The site on this thioredoxin domain-containing protein from Chloroflexota poses a problem of mixed chemistry. It consists mostly of loops, in which nonpolar side chains alternate with exposed backbone groups, serines and a histidine, with several glutamates nearby. Covering such a surface removes water from greasy and polar groups alike.

Target sequence: MGIKSKTDLYLPEFNFQNQNGVYISDSDFSSKLVLVTFMYTNCKTECPAALNELKNFEKIRNEYNDELNIIIFSIDPVNDTQLQVKNLLNKYELNNSLDYLIADKYDLKVIWEHFYVPVAYVQSKSLKDNLILHSIPAYLISNQNKFTLIYTEFDIDSIKVDIKNILN

Starting design, a minibinder of 84 residues: MERLERLAKEWFEKKGATNIRVKVEGDLIIFTGVKQNKEGDITGMLEMVVVFDEESDDYEVVYAETVHESHTNLTLDELEEVIQ

Backbone model:
Amino acid sequence: MGIKSKTDLYLPEFNFQNQNGVYISDSDFSSKLVLVTFMYTNCKTECPAALNELKNFEKIRNEYNDELNIIIFSIDPVNDTQLQVKNLLNKYELNNSLDYLIADKYDLKVIWEHFYVPVAYVQSKSLKDNLILHSIPAYLISNQNKFTLIYTEFDIDSIKVDIKNILN
Amino acid sequence: MERLERLAKEWFEKKGATNIRVKVEGDLIIFTGVKQNKEGDITGMLEMVVVFDEESDDYEVVYAETVHESHTNLTLDELEEVIQ
């Protein structure tokens, strides 16, 4: 079960391009339930698992006539190009199922700070690849109904239960 | 391992975290924590990722991160300095 936020941890203002170059803003979701999470294309461990689980959300979305929307905010604006994000999402058959939002570092940092997401760029001689974020948080948000559920890890089973309780 | 767990707990607690979790994924030891106010709301998230460095025969803090503070590539001695 997600932790209910008692602060104003709602969907903040933004206007960013998705994987298809389409500008997406917070106002596109003003009357909708939104699952927000954070990823980067060079993430080799936690992101593939979360992406596989997000394919299962298509079944839930179909039951609710697209009242559930999924947003991924990039945490690696330097390497997350539109092409690389599109290629990643196509691999998981998600290119038309969610919005993976790309912007410059300064605009995205406002989002990361809003959601308390710690983002670090690390090059370690002990590791092959850069590490940025290893735990993927998630937020289930309704701006219309003024609530947010917080998941400190991407826990698909808790998220699914909470969605069903909210939309049934 | 005892020293690592003590220093990680100290760093998280100094930053106000009360729900410290640890997990192992492959070669990584991952500590996470959250800040909560008196009403139980989350007001911050923290992560520390650690690997055992065979070259130095000791742990390396790959990063210790909050939204306001970032430390990378620390030895345990350096982590101890950051805590103080």

All structures and outcomes here are computed predictions, and none has been tested by experiment. At the start, binder strands 3 and 4 lie against the target stretch from Y116 to Y139, while a binder loop carrying E39, D41 and I42 meets the target's N-terminal residues. Each step edits the best design so far and is compared with it.

Step 1. The binder bearing E65A is predicted to stick to the target better than the starting design. On strand 4, the glutamate lies against target P118, V119 and A120, whereas alanine only grazes P118 and A120. Taking a carboxylate away from this nonpolar patch probably outweighs the lost contact, even though binder R21 also gives up its salt bridge to target E153. E65A is carried forward.

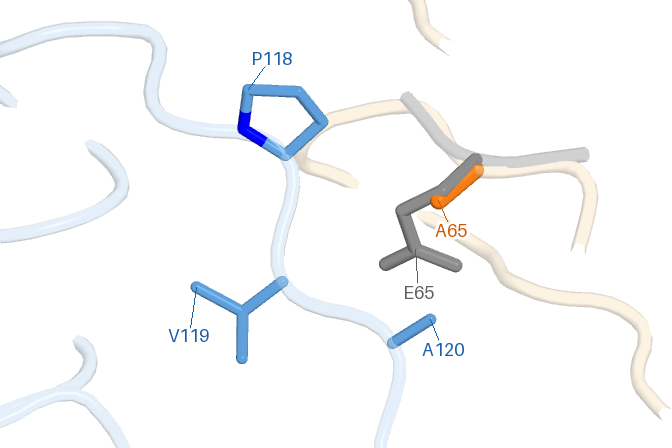
E65A beside target P118, V119 and A120, with the old side chain in gray, the new one in orange and target residues in blue. Throughout, dashed lines are the polar contacts of just the one model drawn; the description keeps to bonds found in a majority of the models.

Step 2. The G44S variant shows reduced predicted binding. Glycine and serine at this strand 3 position both just brush target Y116, so the local contacts do not explain the drop. Elsewhere, binder R21 regains its salt bridge, but binder D41 loses a hydrogen bond to the backbone of target T7, which may mean that serine disturbs the neighboring loop. G44 stays.

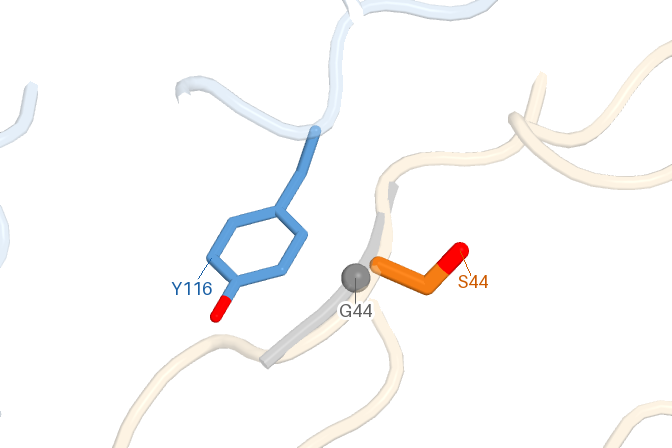
G44S next to target Y116.

Step 3. What A65Y does is sharply reduce predicted binding. Tyrosine presses on target P118, which alanine only grazes, but binder E25 and Y63 lose their hydrogen bonds to target H134, and binder V67 comes away from target E113. The R21 salt bridge returns without making up for this. Since alanine beats both glutamate and tyrosine, the likely reading is that position 65 has little room. A65 stays.

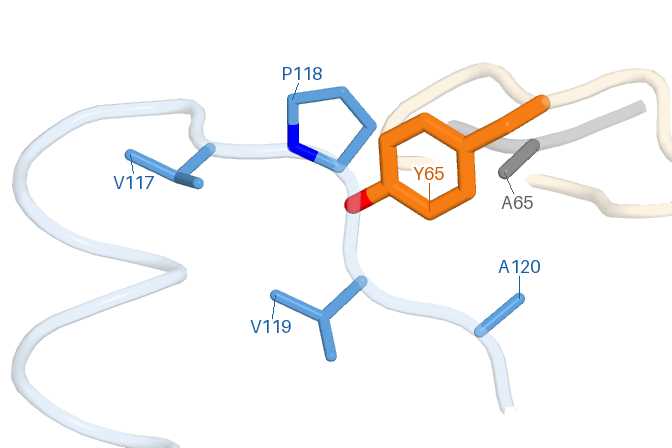
A65Y with target V117, P118, V119 and A120.

Step 4. For I42L+Y63F, the predicted binding outlook is negative. In the binder loop, residue 42 keeps target I150 but trades I3 for Y116. On strand 4, phenylalanine still covers target A120 and V122 and adds I132, but the tyrosine's hydrogen bond to the H134 backbone is gone, as is the bond from binder E25 to that histidine. The missing hydroxyl is a plausible cause, though the two edits cannot be separated. Neither is kept.

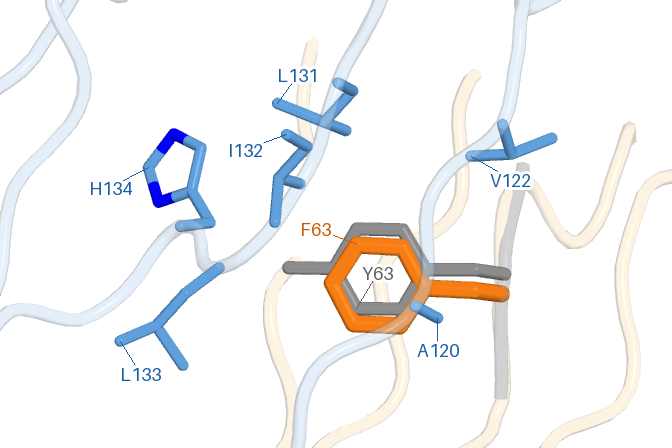
Y63F among target A120, V122 and L131 to H134.

Step 5. Incorporating V22E+Y63E is expected to reduce affinity greatly. Binder residue 22, on strand 1, makes no lasting contact with the target in either form. Glutamate at 63 keeps target A120 but loses V122 and the H134 backbone, and the hydrogen bonds from binder E25 to target H134 and from binder E47 to target S135 also go. A carboxylate may suit this largely nonpolar spot poorly, but V22E could also unsettle the binder's fold. Both are dropped.

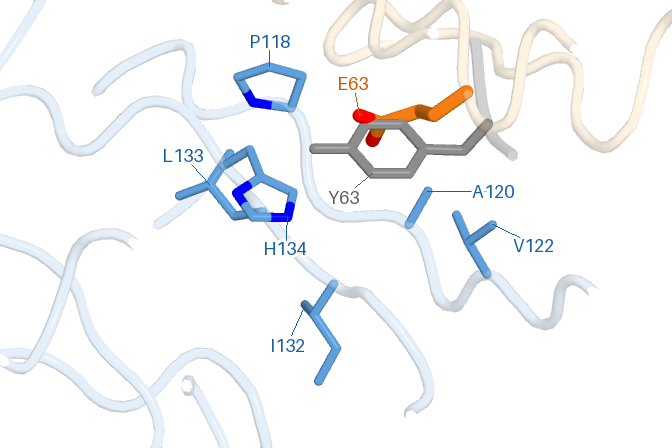
Y63E with target P118, A120, V122 and I132 to H134.

Step 6. With V67S, the binder is modelled to hold the target more firmly. Valine in this loop touches target E113 and Y116. Serine keeps only Y116, and binder H68 takes over the contact with E113. A smaller, polar residue may sit more comfortably near the glutamate and let its neighbor settle. V67S joins E65A in the best design so far.

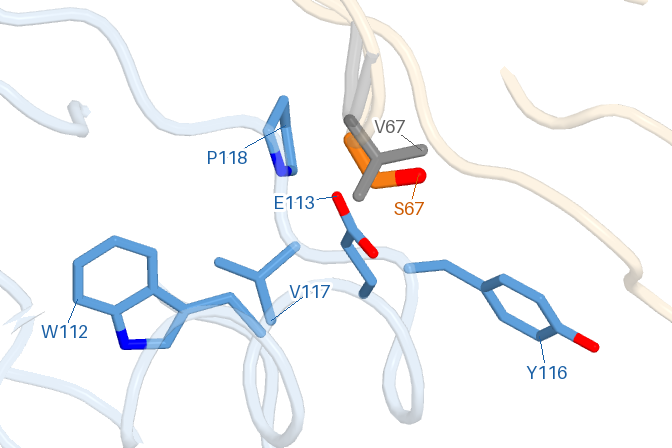
V67S near target W112, E113 and Y116 to P118.

Step 7. The binder bearing E25I is predicted to stick less well than the best design so far. Binder E25, on strand 1, starts out close to the like charge of target E46, but by now it also hydrogen bonds to target H134. Isoleucine cannot make that bond and merely skims E46. Binder K23 gains a salt bridge to E46, which apparently does not repay this loss and the thinner contacts at binder D41 and V49. E25 stays.

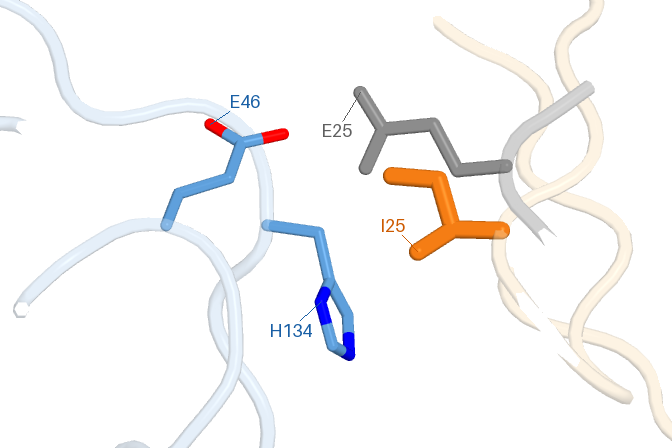
E25I beside target E46 and H134.

Step 8. The I30N variant shows greatly reduced computed binding. Isoleucine on strand 2 rests against target H134, while asparagine finds no stable partner. Binder E25 also loses its bond to H134, and binder V62 and S70 part from target L127 and A120, respectively. This suggests that a nonpolar support for the histidine ring helps seat the wider interface. I30 stays.

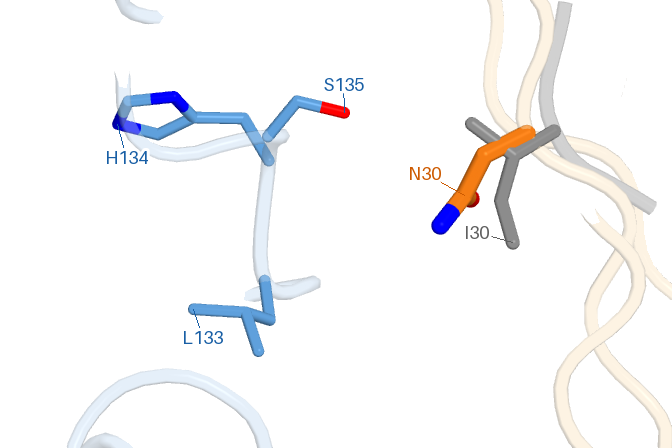
I30N with target L133, H134 and S135.

Step 9. T66W cuts predicted binding sharply. Threonine in this binder loop lightly touches target V117, P118 and V119, and tryptophan, for all its size, makes no persistent contact. Binder E25 loses its bond to target H134, and binder D41 loses target S5 and the T7 backbone. Such distant losses suggest that accommodating the indole shifts the binder. The edit is dropped.

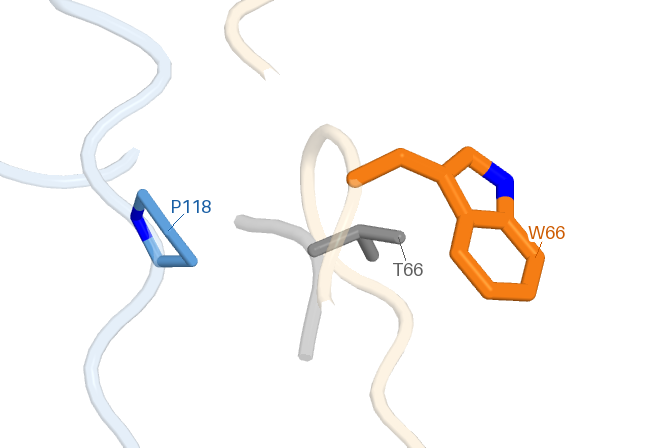
T66W near target P118.

Step 10. The predicted binding outlook for E25T is strongly negative. Threonine hydrogen bonds to target E46 in place of H134. Binder K23 switches its salt bridge from target E153 to E46, and several packing contacts are exchanged. Both replacements at position 25 remove the charge, lose the histidine and fare worse, so the bond to H134 seems to matter more than repulsion from E46. E25 stays.

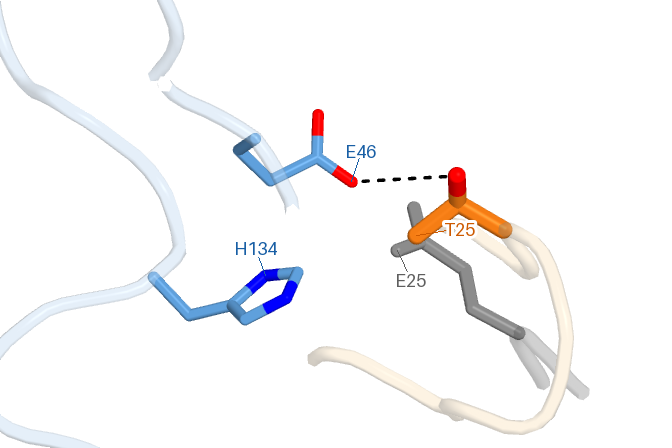
E25T beside target E46 and H134.

Step 11. Incorporating I30V is expected to leave affinity about the same. Valine is one carbon smaller than isoleucine but still rests on target H134. Set beside the asparagine result, this implies that nonpolar character counts for more here than exact length. With no clear gain, I30 is retained.

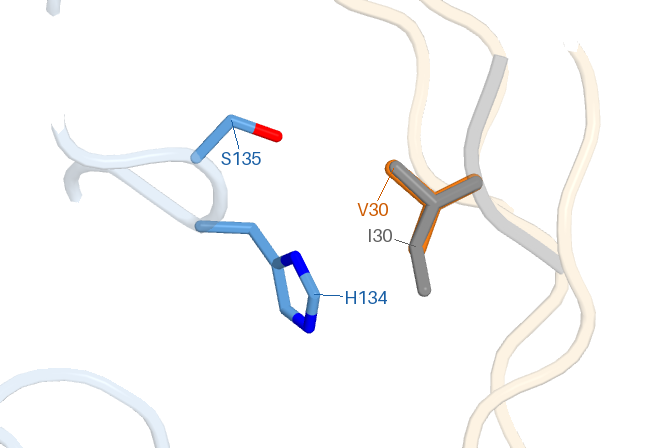
I30V with target H134 and S135.

Step 12. With V49K, the binder is modelled to hold the target less firmly. Valine on strand 3 contacts target L131, while lysine instead lies along H134 and forms a salt bridge with E46. Binder D41 again loses target S5 and the T7 backbone. The new ion pair probably does not cover the cost of stripping water from lysine and giving up a nonpolar contact. V49 stays.

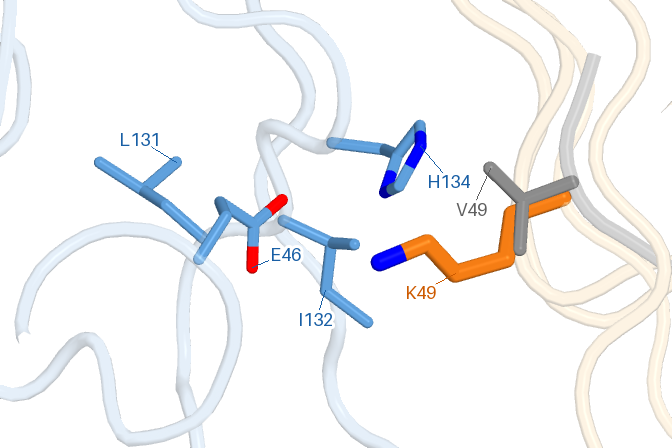
V49K among target E46, L131, I132 and H134.

Step 13. The binder bearing Y63K+T66N is predicted to stick better than the best design so far. Lysine gives up the tyrosine's contacts with target L131 and the H134 backbone, but still lies on A120 and V122 and hydrogen bonds to the backbone of P118 and I132. Its hydrocarbon stem and amino tip appear well matched to nonpolar side chains flanked by carbonyls. Binder E47 gains contact with target P118, and binder S70 leaves A120. Asparagine at 66 skims target V117 to V119 just as threonine does. The contacts point toward lysine, but neither edit is tested alone, and both are carried forward.

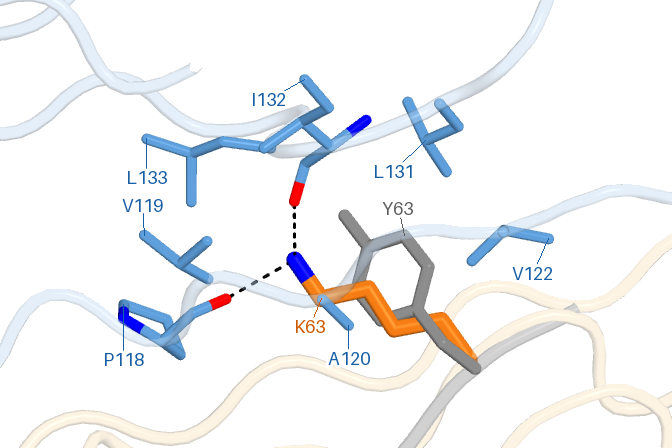
Y63K with target P118 to A120, V122 and L131 to L133.

Step 14. The L28N variant shows reduced predicted binding. Leucine on strand 2 only brushes target L127 and H134, and asparagine loses even that. Binder E39 and D41 lose hydrogen bonds to target K6 and T7, respectively, and binder K63 slips off target V122, although binder S70 regains target A120. The leucine may support the surrounding structure more than its light contacts suggest. L28 stays.

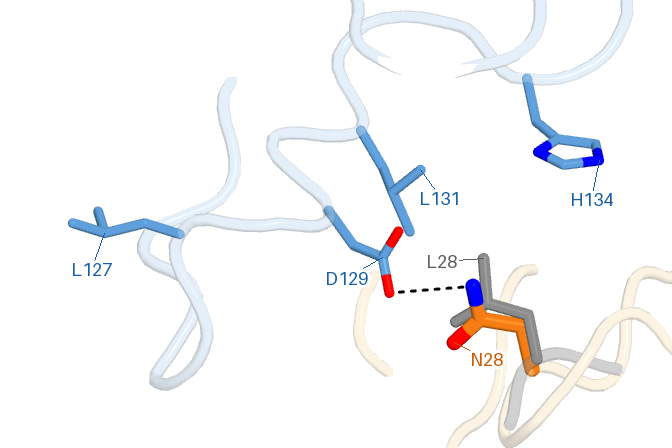
L28N near target L127, D129, L131 and H134.

Step 15. L46A basically leaves predicted binding as it is. Binder L46, on strand 3, has no regular contact with the target, and alanine only just reaches target P118, while binder S70 regains target A120. This side chain seems to contribute little to the interface. The edit is not kept.

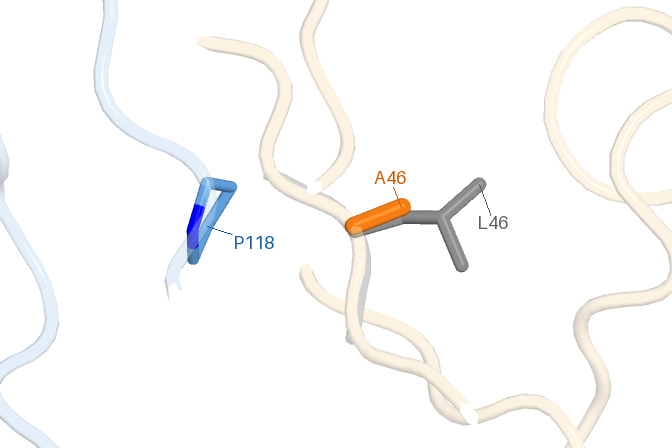
L46A near target P118.

Step 16. For N73G, the predicted binding outlook is neutral. Glycine on strand 5 loses the asparagine's hydrogen bond to the backbone of target Q123, and binder K63 leaves target V122. Meanwhile, binder E60 adds contacts with target S124 and S126, and binder S70 with target A120. The bond may be dispensable, or these gains may offset it. N73 is retained.

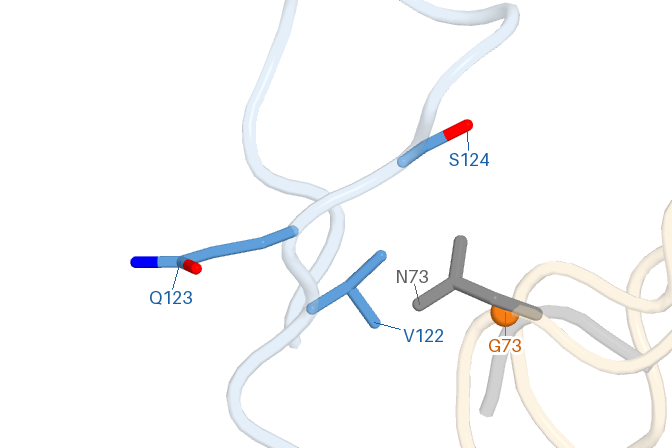
N73G beside target V122, Q123 and S124.

The best design overall carries Y63K+E65A+T66N+V67S. It is predicted to bind far better than the starting design, and its interface is modelled with confidence.

Final sequence: MERLERLAKEWFEKKGATNIRVKVEGDLIIFTGVKQNKEGDITGMLEMVVVFDEESDDYEVVKAANSHESHTNLTLDELEEVIQ

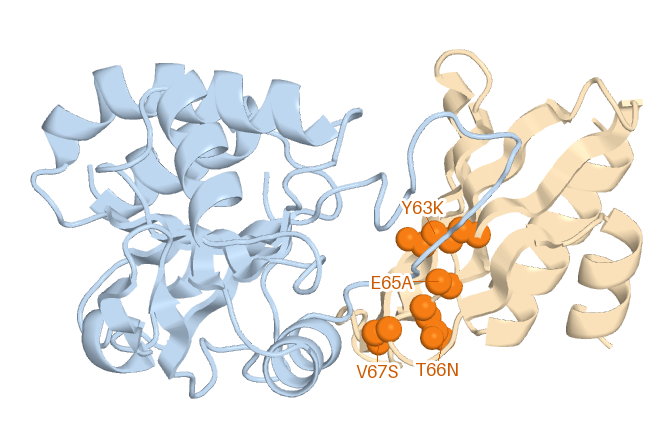
The whole final complex, with the target in pale blue, the binder in pale orange and the side chains that differ from the start as orange spheres.

The predictions favor a binder that surrounds target H134 and fits closely against target Y116 to V122. Around the histidine, they favor glutamate at binder position 25 for a hydrogen bond, isoleucine or valine at 30 against the ring, and nonpolar residues at 28 and 49. Along the other stretch, they favor alanine at binder position 65 and a small polar residue at 67. Position 63 appears to need a side chain that both covers nonpolar surface and donates hydrogen bonds to the target backbone, with lysine doing best in company with N66, though all the evidence there comes from paired edits.

Binder D41, M45, E47, E60 and V62 also carry the modelled interface, the acids through hydrogen bonds and the others through packing, but no edit tests them. Positions 46 and 73 tolerate smaller residues. The predictions disfavor large aromatics at 65 and 66, asparagine at 28 or 30, serine in place of G44 and, less certainly, an acid at 63. They also disfavor gaining a bond to target E46 at the expense of existing contacts with target H134 or L131.